User: The target is a CXXX repeat peptide modification system protein from Bacillota: MNVKKIGKVNIGEKRAMEKIYNKRAALDELIFTICKESSPELYKKVSDDLNNAINEYNNWWKNISEKYNWIIGKDEYLILDFNTCDVIVEKLNSCENKI
The starting minibinder is: SEEEIEELLEEFEEELEEFFEDFEEKHGVDIYWEISYEKEDDIYEVEVSIETNLRPDDDEIYNTHVTARSNNLRQVFKNLFAIIQFKFDYLAEN

Structure prediction before any mutation:
């Protein structure tokens, strides 16, 4: 099965997204498990930090796509392979977990 | 390749144990954790289940799960450790 590689990012760019991804993953899980009623201040902080992490995630993709002039179809999205720094094009109709 | 998987899993467990022991000592908490491993269609999935009191004298028990998946097992462990480290450092600060 052929993977559709559209390009590659440098190691610094990959490390930046890797940090953002791991932070978002941690906060996504925390917001799911924190009891809002017993810990309302922590819940709000987690929620705010998660929103910021989501914005960082989206901004990274925006900046990278602009830098490398990547244009993809409406039924497509991009995935970063942290091992190879390759950027891969996937179809939206796929029911797969994404990095 | 089963020997390589066992070696990587053992190495990861040692890193987790060291991190959790240091965290327990620094914050006076008790951490219980278990690891589960699964491979399906060349995709590795590892989950760490964690149970801890977040404060020394707190009766409230925090339960959490951290999961990562990749076709590269070293990447799975790298992501898991980074997520766990961020999560526990974050909770300690807040």
How does it sit?

Advisor: Its second helix lies across a mostly helical face of the target. Binder Ile83, Phe86 and Tyr90 cover a largely nonpolar patch including target Ala26, Leu27 and Leu30, while binder Lys78 and Lys87 form salt bridges with target Glu18 and Glu29. All structures and outcomes here are model predictions, untested by experiment.

User: Binder Ile83 rests against target Asn22, Ala25 and Ala26. What's the likely effect of Ile83 to Met?

Advisor: Likely a large loss in binding, with no reliable pose. Compact, branched isoleucine probably fits over those small alanines better than long, flexible methionine.

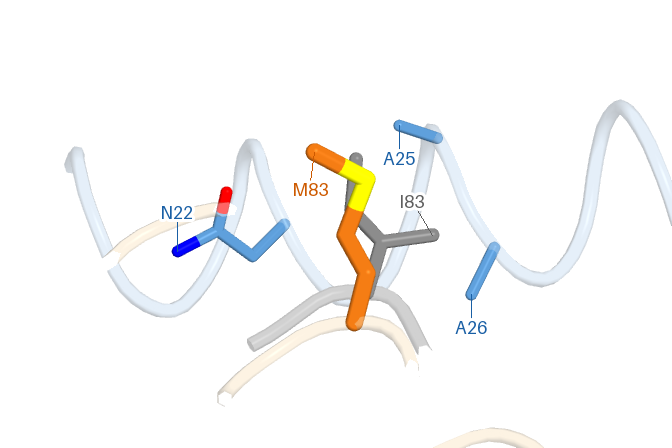
Ile83 to Met by target Asn22, Ala25 and Ala26, with the old side chain gray, the new orange and target residues blue. Dashes in these pictures mark polar contacts in a single prediction; some don't hold up in repeat predictions, and the text doesn't count them.

User: Would Ala82 to Leu, Ile83 to Phe and Phe86 to Trp give a firmer hold? Those residues span target Asn22, Lys23 and Ala25 through Leu27.

Advisor: No, a far weaker one is predicted, and placement becomes uncertain. Three enlargements may crowd the interface, though none can be blamed individually.

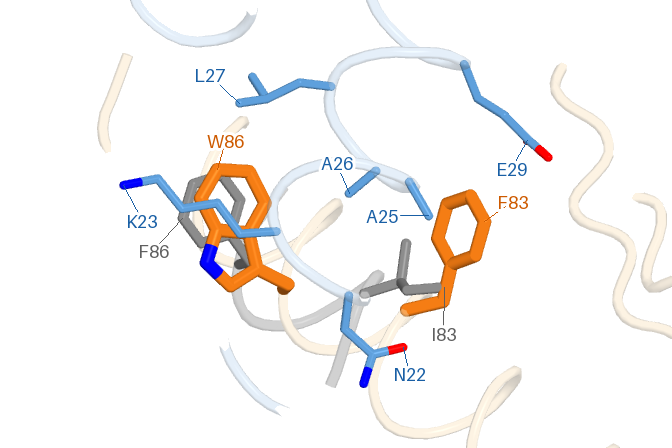
Ile83 to Phe and Phe86 to Trp near target Asn22, Ala26 and Leu27.

User: Characterise Tyr62 to Leu with Arg69 to Asn. The tyrosine hydrogen-bonds to target Thr33; the arginine has no lasting contact.

Advisor: Neutral: predicted binding is essentially unaltered. Leu62 leans on target Thr33, perhaps making up for the hydrogen bond, and Asn69 stays clear. The starting design remains the working design.

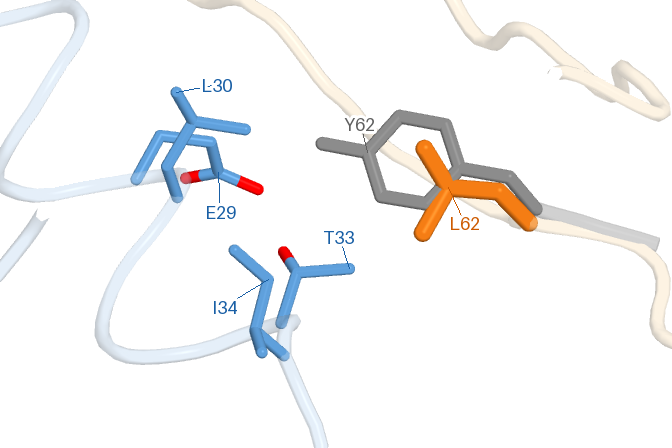
Tyr62 to Leu near target Leu30, Thr33 and Ile34.

User: What should Glu60 to Arg, Ala82 to Leu and Phe86 to Tyr do? Glu60 is off the interface, Ala82 meets target Asn22, and Phe86 meets target Lys23, Ala26 and Leu27.

Advisor: Likely a gain in binding, and this becomes the working design. Leu82 and Tyr86 keep those partners, Arg60 finds none, and binder Asn79 gains a hydrogen bond to target Asn22. Leucine may cover that asparagine more fully, but no mutation is isolated.

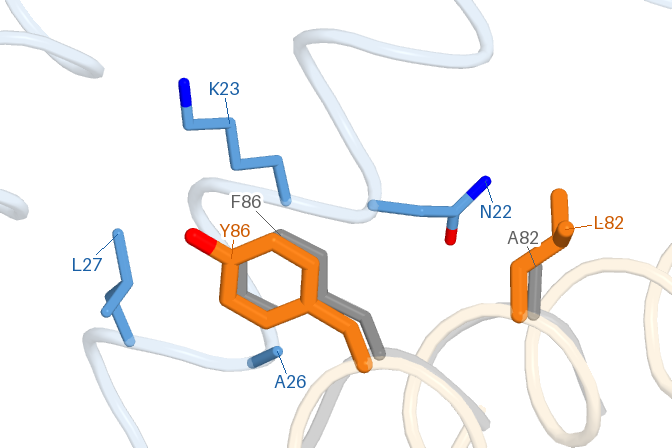
Phe86 to Tyr and Ala82 to Leu beside target Asn22, Lys23, Ala26 and Leu27.

User: Would Arg60 to Glu with Lys78 to Glu tighten the grip? Arg60 has no steady partner; Lys78 pairs with target Glu18, near target Lys14.

Advisor: No, the modelled grip is far weaker, with no dependable pose. Replacing a salt bridge with two facing acids is the likelier cause.

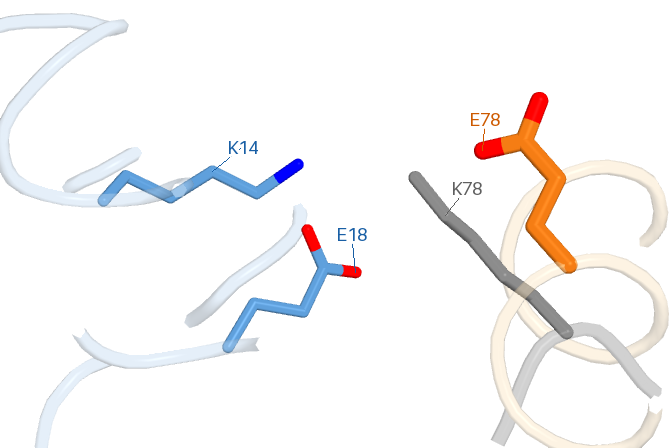
Lys78 to Glu near target Lys14 and Glu18.

User: Characterise Thr64 to Asp, Ile83 to Ala and Asn94 to His. Thr64 grazes target Thr33, Ile83 covers target Asn22, Ala25 and Ala26, and Asn94 touches target Lys45.

Advisor: Strongly unfavourable: predicted binding suffers, and no trustworthy pose emerges. Alanine could leave a central gap, although the other mutations may contribute.

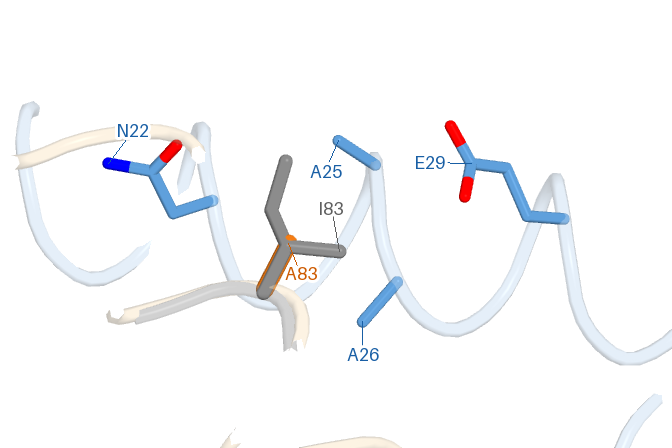
Ile83 to Ala, overlaid on the earlier pose, near target Asn22, Ala25 and Ala26.

User: What's the likely effect of Glu38 to Asp with Asn63 to Arg? Neither strand residue consistently reaches the target.

Advisor: Likely a large loss, with the binder's position unresolved. The contacts don't explain it.

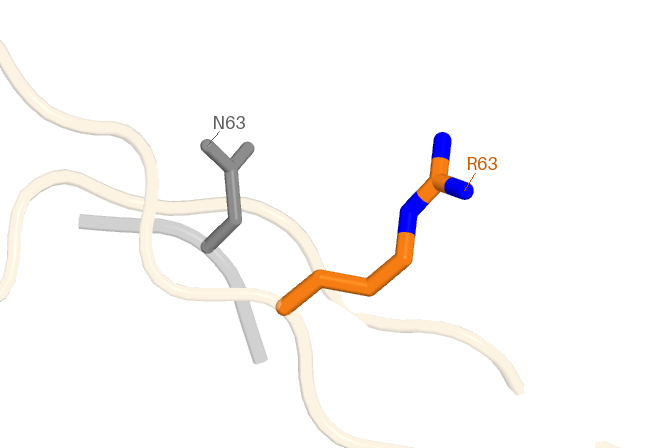
Asn63 to Arg, with no target residue close enough to draw.

User: Would Arg60 to Glu, Asn63 to Arg and Tyr86 to Phe hold more firmly? Only Tyr86 engages the target, at Lys23, Ala26 and Leu27.

Advisor: No, less firmly, by prediction. Phe86 keeps those contacts, Glu60 has none, and Arg63 brushes target Thr33. Arg63 now features in two weaker mutants, which is suggestive but inconclusive.

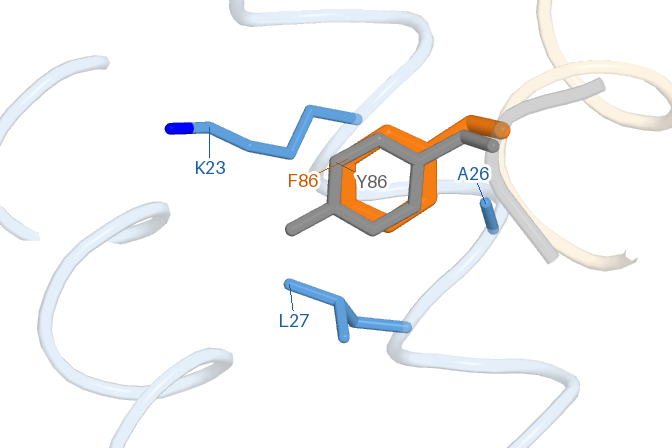
Tyr86 to Phe beside target Lys23, Ala26 and Leu27.

User: Characterise Lys78 to Gln, at the salt bridge with target Glu18.

Advisor: Very unfavourable in the model, which cannot place the binder confidently. Glutamine is long and polar but neutral, so the positive charge appears to matter.

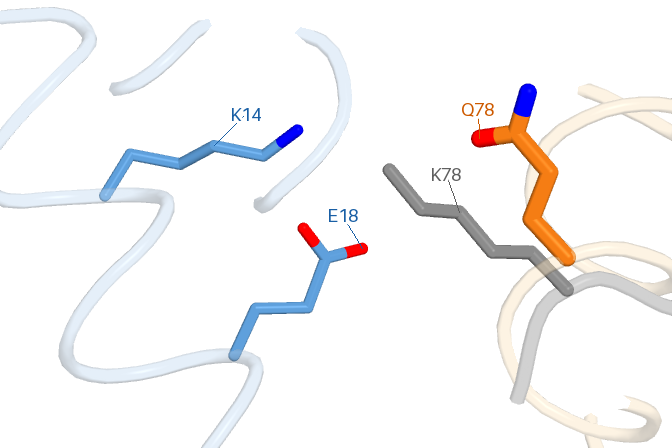
Lys78 to Gln near target Lys14 and Glu18.

User: What about Lys78 to Glu alone, at that same contact with target Glu18?

Advisor: Likely a large loss, again without a credible pose. Any attraction to target Lys14 apparently cannot replace the salt bridge. This mutation could by itself explain the earlier pair's result.

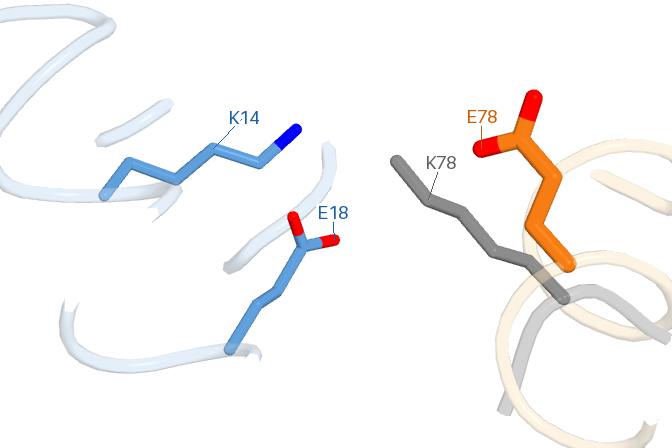
Lys78 to Glu beside target Lys14 and Glu18.

User: Would Tyr86 to Phe alone, against target Lys23, Ala26 and Leu27, bind more firmly?

Advisor: No, about as firmly as before, the model suggests. The same contacts persist, so the hydroxyl seems dispensable. That points to position 60 or 63 for the loss in the mutant that changed all three.

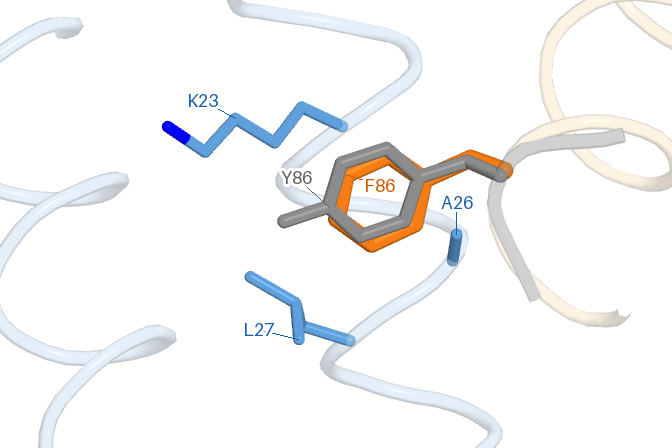
Tyr86 to Phe against target Lys23, Ala26 and Leu27.

User: Characterise Gln75 to Trp. The glutamine hydrogen-bonds to target Glu18 and touches target Phe82.

Advisor: Strongly unfavourable: predicted binding falls sharply. Tryptophan still meets target Phe82, but the hydrogen bond goes, and binder Lys78 lies less snugly against target Glu18. A bulky ring probably disrupts this polar cluster.

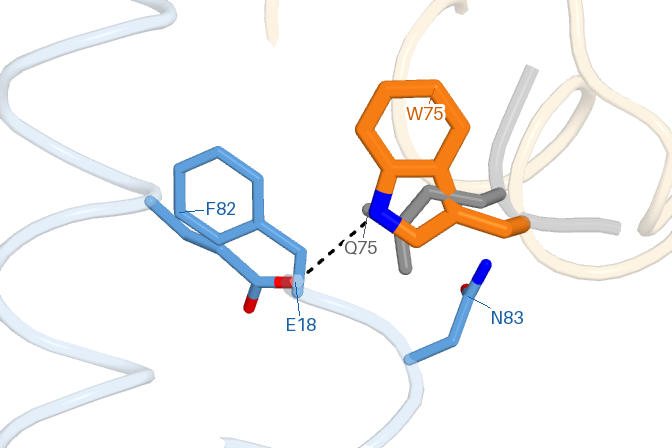
Gln75 to Trp among target Glu18, Phe82 and Asn83.

User: What's the likely effect of Thr64 to Leu with Lys87 to Met? Thr64 skims target Thr33; Lys87 lies along target Ala26, Glu29 and Leu30, salt-bridging the glutamate.

Advisor: Likely a gain, and both carry into the working design. Met87 keeps those neighbours without the salt bridge, Leu64 settles against target Glu29 and Thr33, and binder His65's backbone hydrogen-bonds to that glutamate. Binder Asn79 loses its bond to target Asn22. Added nonpolar contact plausibly outweighs these losses, though the credit cannot be divided.

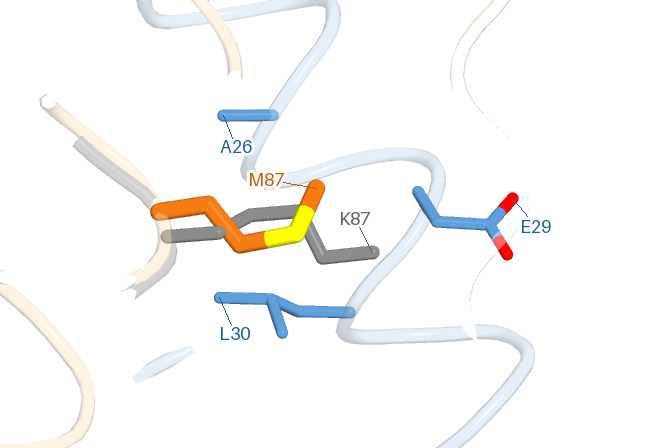
Lys87 to Met beside target Ala26, Glu29 and Leu30.

User: Would Asn71 to Leu with Tyr90 to His hold more firmly? Asn71 hydrogen-bonds to target Asn83. Tyr90 contacts target Leu27, Leu30 and Val46, and hydrogen-bonds to target Asp49 and nearby backbone.

Advisor: No, far less firmly, as modelled. Leu71 loses its partner. His90 keeps the bond to target Asp49 and touches target Lys45, but loses the nonpolar and backbone contacts. The smaller, more polar ring probably underfills this site.

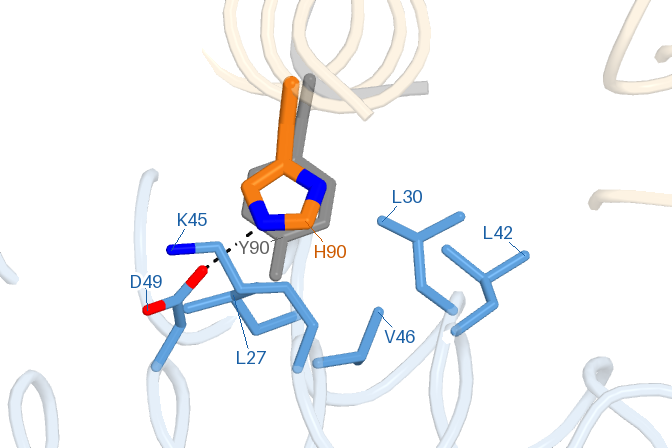
Tyr90 to His near target Leu27, Leu30, Val46 and Asp49.

User: Characterise Arg60 to Glu, Asn71 to Thr and Tyr86 to Phe. Arg60 now hydrogen-bonds to target Ser39, Asn71 to target Asn83, and Tyr86 covers target Lys23, Ala26 and Leu27.

Advisor: Neutral: expected binding hardly changes. Phe86 keeps its contacts, Thr71 disengages, and Glu60 only grazes target Cys35 and Ser38. Both hydrogen bonds look expendable, strengthening the suspicion that His90 and Arg63 drove those earlier losses.

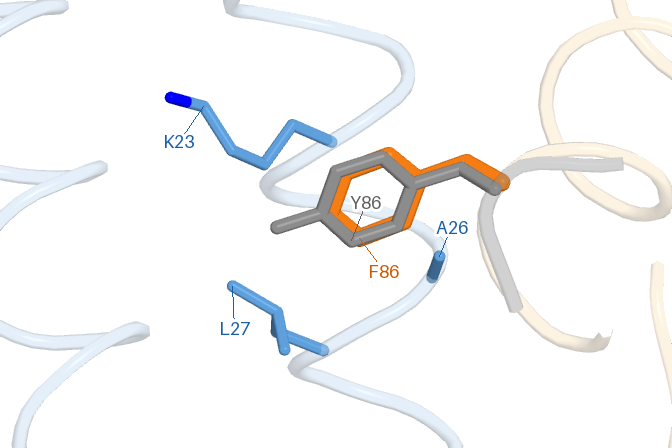
Tyr86 to Phe by target Lys23, Ala26 and Leu27.

User: What should Leu64 to Ala with Asn79 to Gln do? Leu64 contacts target Glu29 and Thr33; Asn79 lightly touches target Glu18, Asn22 and Phe82.

Advisor: Likely a loss, so neither is kept. Ala64 no longer reaches target Thr33, Gln79 makes only glancing contacts, and binder Leu82 leaves target Asn22. Thinner packing at either site could be responsible.

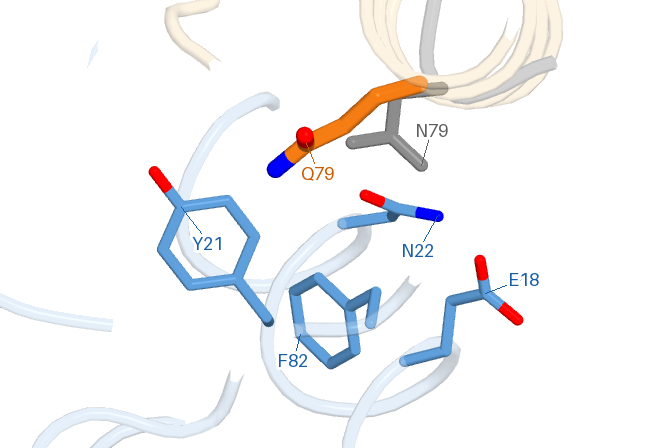
Asn79 to Gln near target Glu18, Tyr21, Asn22 and Phe82.

User: Would Gln75 to Asp with Asn94 to Thr grip more firmly? Gln75 engages target Glu18 and Phe82, and Asn94 touches target Lys45.

Advisor: No, the computed grip is weaker. Asp75 gives up both partners and just brushes target Asn83, while Thr94 adds target Leu42. Binder Tyr90 also loses its hydrogen bonds to the target backbone. A short acid near target Glu18 is the plausible, though unisolated, cause.

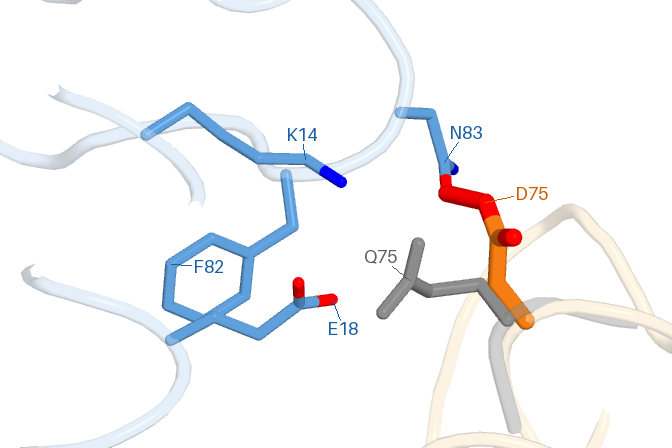
Gln75 to Asp near target Glu18, Phe82 and Asn83.

User: Characterise Asn94 to Glu, at the binder's tip against target Lys45.

Advisor: Favourable: predicted binding improves, making this the working design. Glu94 rests against target Leu42. Binder Asn79 regains its hydrogen bond to target Asn22, and binder Tyr86 shifts toward that residue, away from target Ala26 and Leu27. No salt bridge to target Lys45 appears, so the gain may reflect the helix reseating.

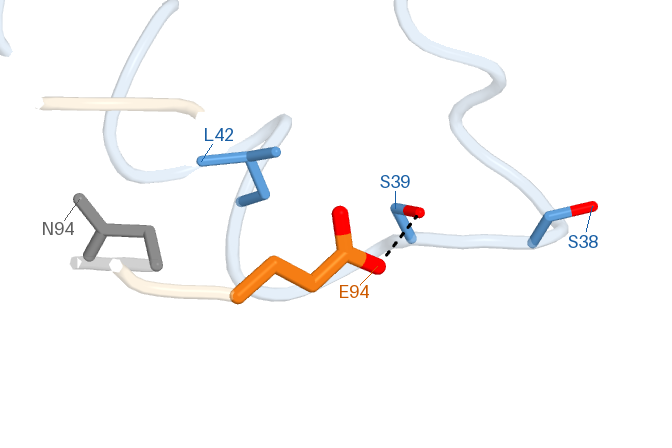
Asn94 to Glu near target Ser38, Ser39 and Leu42, with the old binder overlaid on the new pose.

User: Which design is best overall?

Advisor: That one, with a confidently modelled interface and far better predicted binding than the start. It carries Arg60, Leu64, Leu82, Tyr86, Met87 and Glu94: SEEEIEELLEEFEEELEEFFEDFEEKHGVDIYWEISYEKEDDIYEVEVSIETNLRPDDDRIYNLHVTARSNNLRQVFKNLFLIIQYMFDYLAEE

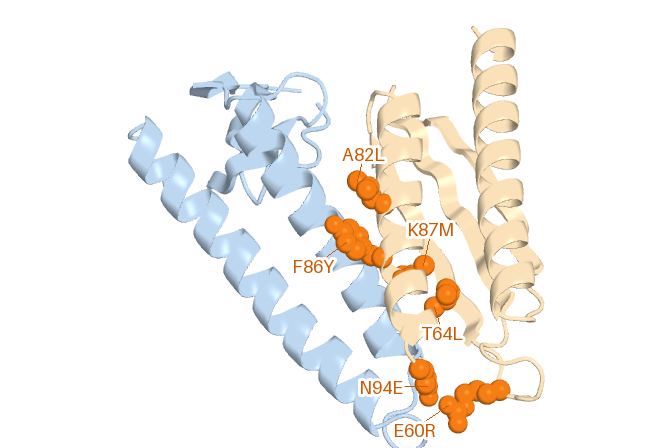
The final complex, target pale blue and binder pale orange, with side chains that differ from the start as orange spheres.

User: What does this target want from a binder?

Advisor: The predictions favour a helix with a polar anchor and a closely fitted nonpolar middle. Around target Glu18, they favour a positive Lys78 and a hydrogen-bonding Gln75. They favour compact Ile83 over target Ala25 and Ala26, either Phe or Tyr at binder position 86, and Tyr90 reaching across target Leu27, Leu30 and Val46 to Asp49.

Glu94 helps on its own in the model. Leu82 beside target Asn22, and Leu64 and Met87 around target Glu29, are favoured only as parts of combinations. Binder positions 60, 62, 69 and 71 seem tolerant.

The predictions argue against removing the positive charge at binder position 78, putting tryptophan at 75 or resizing Ile83. Less certainly, since each came with other mutations, they discourage Asp75, His90, Ala64 and Arg63.